The target was a bacterial archease domain-containing protein: MQRYEVLAHTADTGILAHGASLAEAFENAAFGMFDLVFDLSGVTGAEECRVEVEAETLEELLVAWLSVLLAEAEIRGLALARFAVEGPAGGRLLGTGWGGPSAGLELRGPPVKAVTYHDLAVDQVPGGWQARVIFDV

The starting binder was a nanobody: EVQLVESGGGVVQPGGSLRLSCAASGFTVDDVVDYWYRQAAGIERELIATILVEMARAYVDSVKGRFTISRDNSENTMYLQMNSLRAEDTGLYYCARNFPGDSAEKYWGQGTLVTVSS

Predicted complex (target, then binder):
Amino acid sequence: MQRYEVLAHTADTGILAHGASLAEAFENAAFGMFDLVFDLSGVTGAEECRVEVEAETLEELLVAWLSVLLAEAEIRGLALARFAVEGPAGGRLLGTGWGGPSAGLELRGPPVKAVTYHDLAVDQVPGGWQARVIFDV
Amino acid sequence: EVQLVESGGGVVQPGGSLRLSCAASGFTVDDVVDYWYRQAAGIERELIATILVEMARAYVDSVKGRFTISRDNSENTMYLQMNSLRAEDTGLYYCARNFPGDSAEKYWGQGTLVTVSS
């Protein structure tokens, strides 16, 4: 199963992440966000980022999850390549990302500046879950 | 002209509480993402909390359950309520604001000092 697909967009870049579970779809959305920018194949995962998010909807949880990872990675100079999510349940998500220094990695695309609410969706589908998100690049 | 001004820092004993404020001017509060960061001596600045356009909130693990971020759009002010403070919470606290869909970098406050000591 493909972890994520790149969505065609005229001004920005988006992904459709897939998972057998809701947690897996959120994990693969985070992976896609970093994989769009960096070649992650050499990243060892020695650096850890832990977050907890709260929101009223699954879509808001998705944006909160991705936005904190993006901000944390930016401040620490990291590219995150592996993720674990507990939940989402009851408006809460506890998550972890692992990665390493982004300096020196080969680039695959422009940096992501922000996670947007544009066309945001989290849907259950046959065989699992999908998470659609558009990034500002 | 965009300005962010923090206030509410000070000296507090372990286990105590403080409420930080960040007053914003020069723009509307709609479509913003707000952040609190802290910087301890000898450590790089770290994100600790964020509140998003739709009021979703997220925290790093080290402040989970102790700190609460909030925003009052009518006052164009964001807050950080800090409870159960520990010595390791000592540092310079910055607010920051971003406009999703804008090419501008984050706007930063100048910082307010929090000291947790006996």
């Amino acid at each position: 199963m493909q972890r994520y697909e790149v969505l065609a967009h005229t001004a920005d870049t988006g992904i459709l992440a897939h998972g057998a579970s809701l947690a897996e779809a959120f994990e693969n959305a985070a992976f896609g966000m970093f994989d769009l920018v960096f070649d992650l194949s050499g990243v060892t995962g020695a650096e850890e980022c832990r977050v907890e998010v709260e929101a009223e909807t699954l879509e808001e949880l998705l944006v909160a999850w991705l936005s904190v990872l993006l901000a944390e990675a930016e401040i620490r100079g990291l590219a995150l390549a592996r993720f674990a999510v507990e939940g989402p349940a009851g408006g809460r998500l506890l998550g972890t990302g692992w990665g390493g220094p982004s300096a020196g990695l080969e680039l695959r695309g422009p940096p992501v500046k922000a996670v947007t609410y544009h066309d945001l969706a989290v849907d259950q589908v046959p065989g699992g879950w999908q998470a659609r998100v558009i990034f500002d690049v | 002209e965009v300005q962010l001004v923090e206030s509410g820092g000070g000296v507090v004993q372990p286990g105590g509480s403080l409420r930080l404020s960040c007053a914003a001017s020069g723009f509307t509060v709609d479509d913003v993402v707000d952040y609190w960061y802290r910087q301890a001596a000898g450590i790089e600045r770290e994100l600790i909390a964020t509140i998003l356009v739709e009021m979703a909130r997220a925290y790093v693990d080290s402040v989970k359950g102790r700190f609460t971020i909030s925003r009052d759009n009518s006052e164009n002010t964001m807050y950080l309520q800090m409870n159960s403070l520990r010595a390791e919470d000592t540092g310079l606290y910055y607010c920051a604001r971003n406009f999703p869909g804008d090419s501008a970098e984050k706007y930063w406050g100048q910082g307010t000092l929090v000291t947790v000591s006996s």

The site spanned a target strand, R50 to E54, and a helix presenting E60 through I75. Binder R57, Y59 and D61 made backbone hydrogen bonds along the strand, while binder Y35, Y37, L47, T50 and L52 lay against the helix. Every structure and binding outcome here was computed, not measured. Numbering is sequential along each chain and follows no antibody scheme.

The first step was Y35L, in CDR1, and the variant was predicted to bind far worse than the start, which remained the incumbent. The tyrosine had rested on target A71, and with leucine the binder could not be placed reliably. A shorter side chain may fail to reach so small a partner.

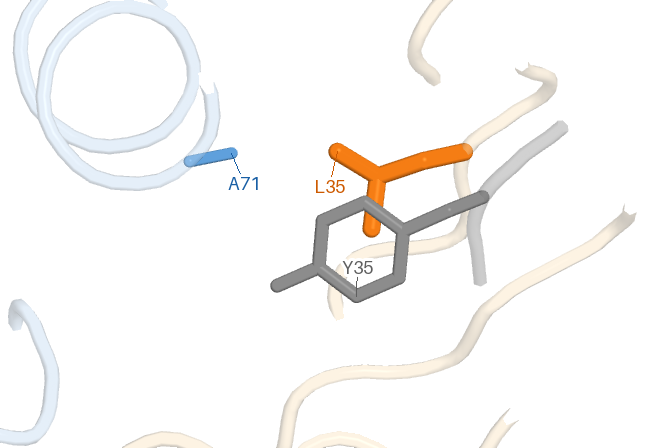
Y35L beside target A71, with the old side chain in gray, the new one in orange and the target in blue. Here and below, any dashes link polar atoms that lie close in one sampled model; the text goes by what most predictions agree on, which may be fewer bonds.

The next step paired R57F with A58W in CDR2, and the expected effect on affinity was strongly detrimental. Binder R57 had formed a salt bridge with target E54, and binder A58 had sat against target V53 and V68. No dependable complex emerged. Tryptophan may have been too bulky between strand and helix, though neither replacement was isolated.

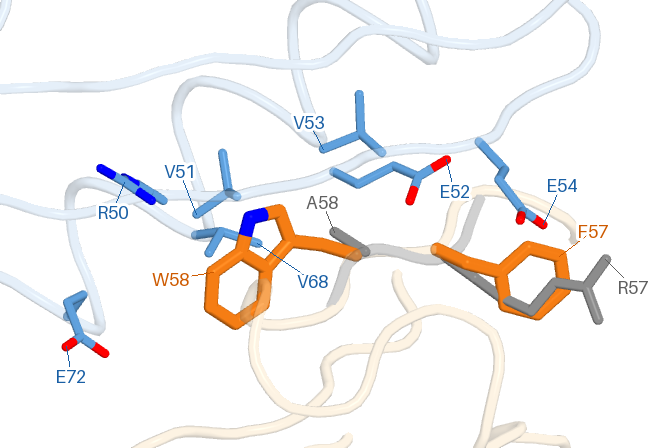
R57F and A58W laid onto the incumbent's pose, near target V53, E54 and V68.

With A58D alone, the modelled hold on the target was far looser. The alanine's contact with target V53 and V68 gave way to an uncertain pose, plausibly because burying a carboxylate between valines is costly.

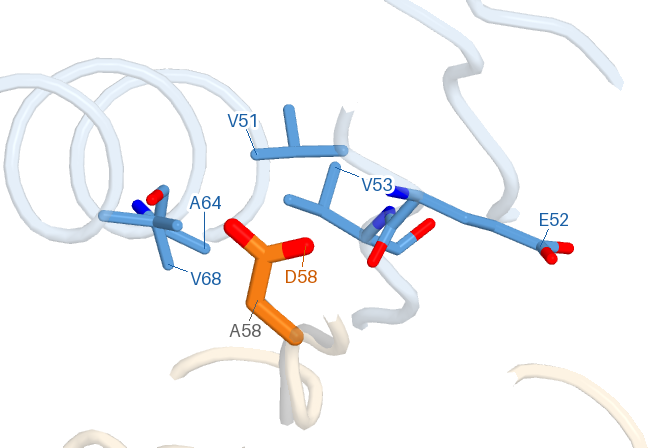
A58D laid onto the incumbent's pose, near target V53, A64 and V68.

The variant carrying T50M and A56K, both in CDR2, was predicted to bind far worse. Binder T50 had touched target V68, and binder A56 had touched target A55. With no trustworthy structure for the variant, the loss could not be assigned to either replacement.

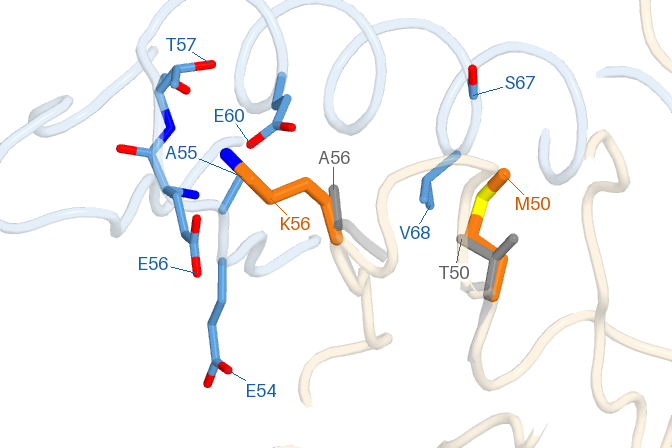
T50M and A56K superimposed on the incumbent's pose, near target A55, E56, S67 and V68.

Combining R57N with A58L had a strongly detrimental effect on computed affinity. Asparagine could not retain the salt bridge to target E54, and leucine added bulk where alanine had met target V53 and V68. Crowding would also fit the tryptophan result, but the pose was unresolved and position 57 had again changed too.

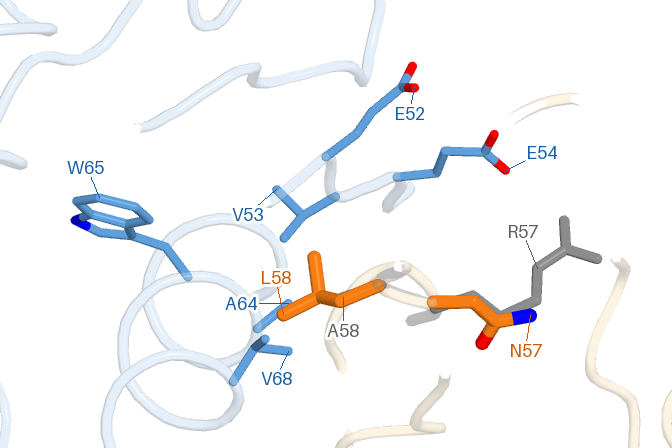
R57N and A58L superimposed on the incumbent's pose, near target V53, E54, W65 and V68.

After Y59N, in CDR2, the predicted hold was far looser. The tyrosine had paired its backbone with that of target E52, and the variant had no well-defined placement. Asparagine can make the same bond, so that contact did not explain the loss.

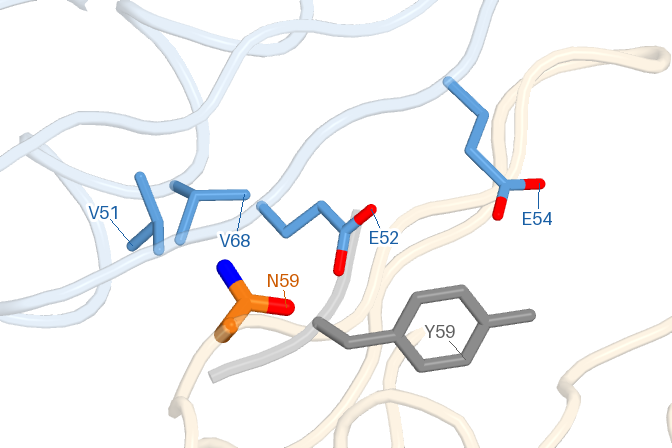
Y59N laid onto the incumbent's pose, near target V51, E52 and E54.

The R57Y variant was predicted to bind worse. Arginine had held target E54 through both backbone and side chain, whereas tyrosine gave no reliable pose. Losing the charge pair may have mattered in this incumbent.

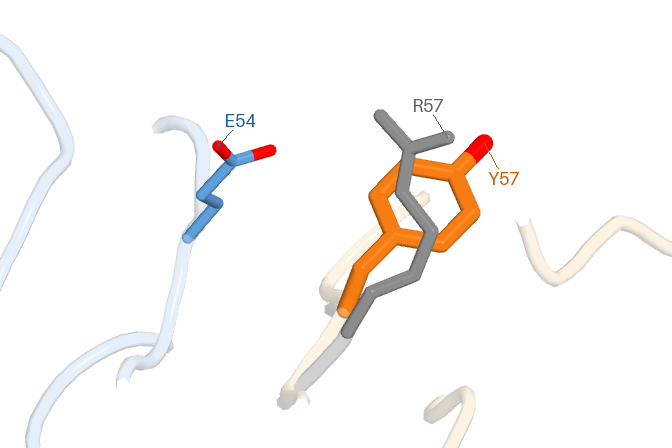
R57Y beside target E54.

For T50S, the expected effect on affinity was strongly detrimental. Threonine had leaned on target V68, and the serine variant could not be positioned with confidence. Serine lacks threonine's methyl group, which suggested that nonpolar contact with the helix mattered here.

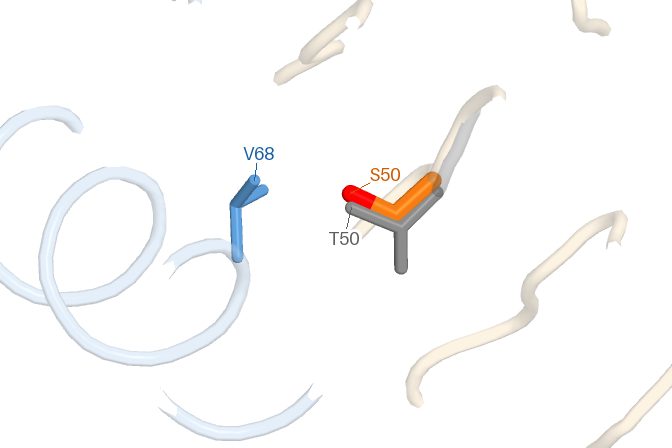
T50S beside target V68.

The replacement Y59L left the modelled hold far looser. No credible pose remained in which to check the backbone bond to target E52. As with asparagine, the contacts offered no explanation, and hydrophobicity alone did not appear to substitute for tyrosine.

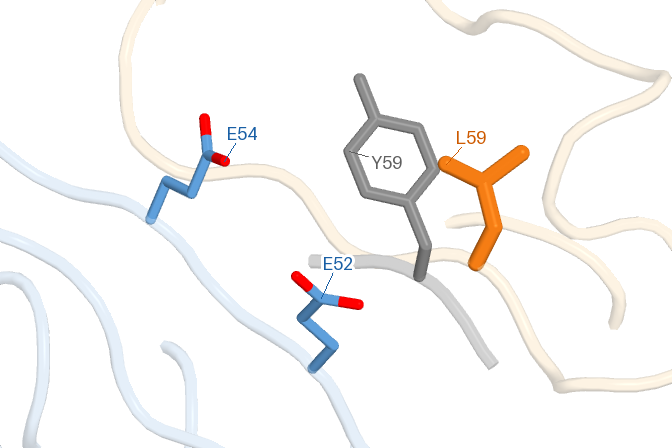
Y59L beside target E52 and E54.

The variant with V53T and M55S, both in CDR2, was predicted to bind far better and became the incumbent. Binder M55 had made no steady contact, but serine lay against target E56 and hydrogen-bonded to target E60. Binder V53 had rested on target Y117, whereas threonine only grazed that residue and target E60. Binder E54 also lost its contact with target Y117. A small hydroxyl donor plausibly suited this acidic patch, although the gain belonged to the pair.

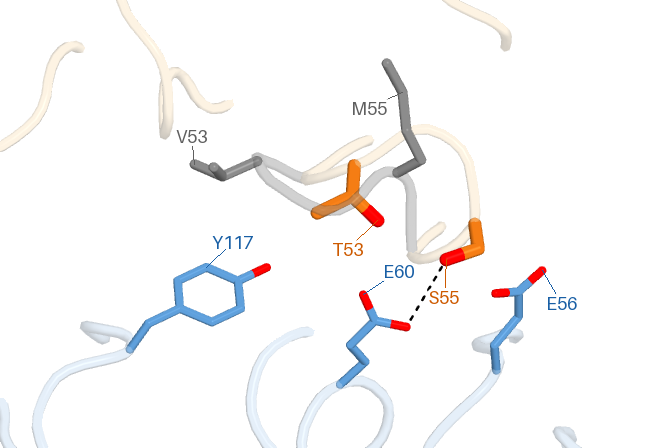
V53T and M55S near target E56, E60 and Y117.

On that background, R57Y with Y59K had no appreciable effect on expected affinity and was not kept. The backbone bonds to target E54 and E52 both survived. Tyrosine gave up the salt bridge but lay against target E54 and hydrogen-bonded to it, perhaps in compensation. Lysine may have restored positive charge near the acidic strand, though the new incumbent could also account for the contrast with R57Y alone.

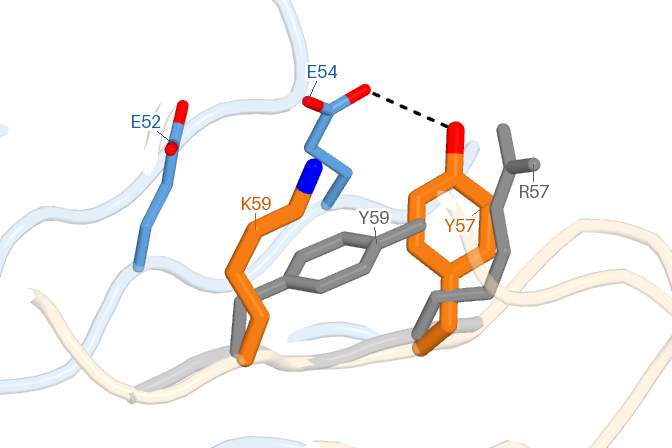
R57Y and Y59K beside target E52 and E54.

With R57V and Y59V, the predicted hold was looser, and the incumbent stood. Both backbone bonds again persisted, but nothing replaced the salt bridge to target E54. Valine generally suits strands, so the result suggested that side-chain interactions counted alongside backbone pairing.

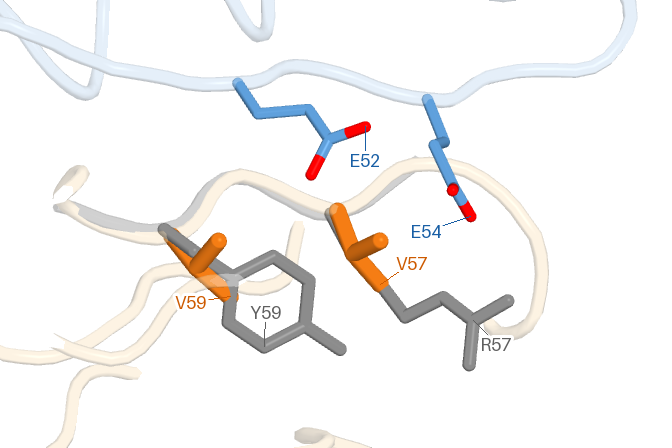
R57V and Y59V beside target E52 and E54.

The T50M variant was predicted to bind better and became the incumbent. Methionine kept threonine's contact with target V68 and also reached target S67, which binder L52 ceased to touch. A longer nonpolar side chain probably covered the helix more fully, consistent with the loss on shortening to serine. The earlier setback with T50M might therefore have reflected A56K or the different background.

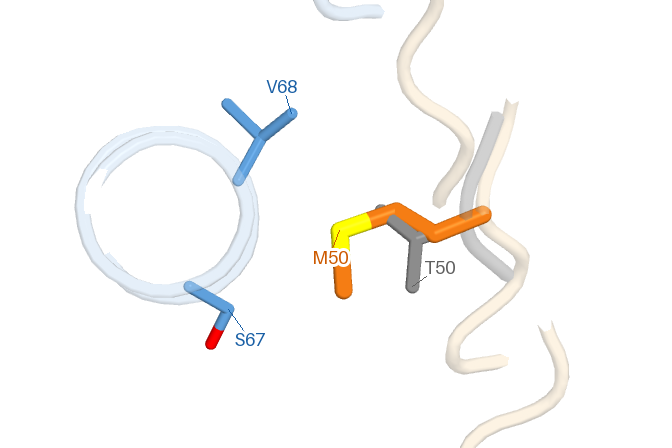
T50M beside target S67 and V68.

For K106H, in CDR3, essentially no effect on affinity was expected, and the replacement was not carried forward. Lysine's salt bridge to target E74 disappeared, and histidine found no steady partner. Binder M50 gained contact with target A64, while binder L47 lost contact with target A71. The salt bridge seemed dispensable.

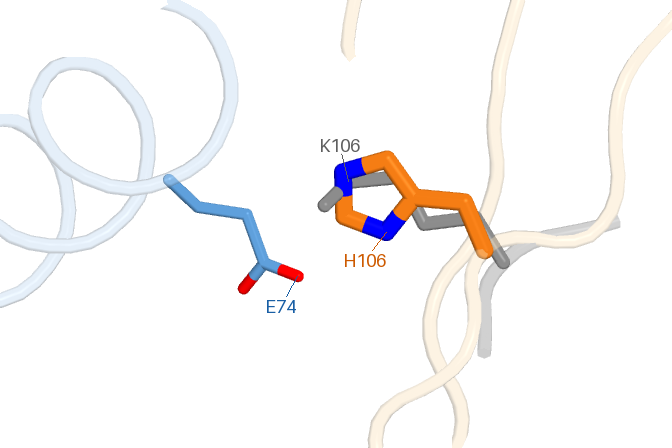
K106H beside target E74.

After A56G, the modelled hold was neither tighter nor looser, and the incumbent stayed. Alanine had only brushed target E54, A55 and E60, and glycine still brushed the first two. Binder S55 gained a hydrogen bond to the backbone of target E56. The alanine methyl apparently contributed little.

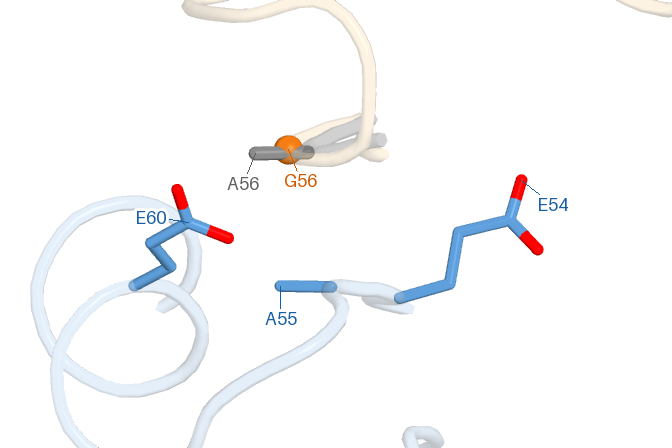
A56G near target E54, A55 and E60.

The best design carried T50M, V53T and M55S, had a confidently modelled interface, and was predicted to bind far better than the start: EVQLVESGGGVVQPGGSLRLSCAASGFTVDDVVDYWYRQAAGIERELIAMILTESARAYVDSVKGRFTISRDNSENTMYLQMNSLRAEDTGLYYCARNFPGDSAEKYWGQGTLVTVSS

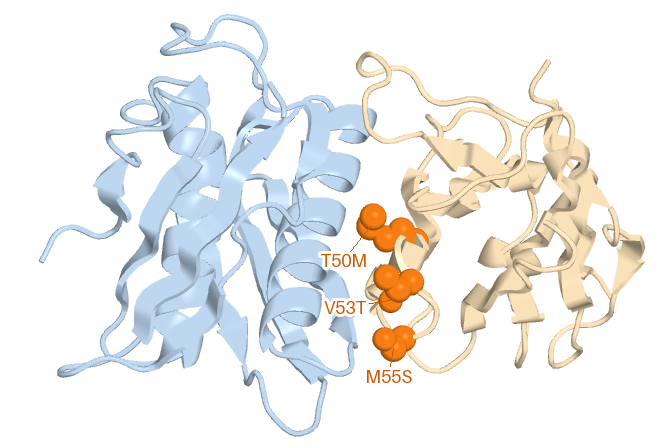
The final complex, with the target in pale blue, the binder in pale orange and the side chains that differ from the start as orange spheres.

Overall, the predictions favored a binder that paired its backbone with the target strand through positions 57, 59 and 61 and covered the helix with Y37, L47, M50 and L52. They favored methionine at binder position 50, a small alanine at 58, and tyrosine over leucine at 35. Near target E56 and E60, they preferred the small hydroxyl side chains of binder T53 and S55, taken together. Along the acidic strand, binder R57 with Y59 served about as well as Y57 with K59, each pair offering a positive charge and an aromatic ring. Glycine at binder position 56 and histidine at 106 were tolerated. The predictions argued against serine at 50, aspartate and probably bulk at 58, asparagine or leucine at 59, and paired valines at 57 and 59.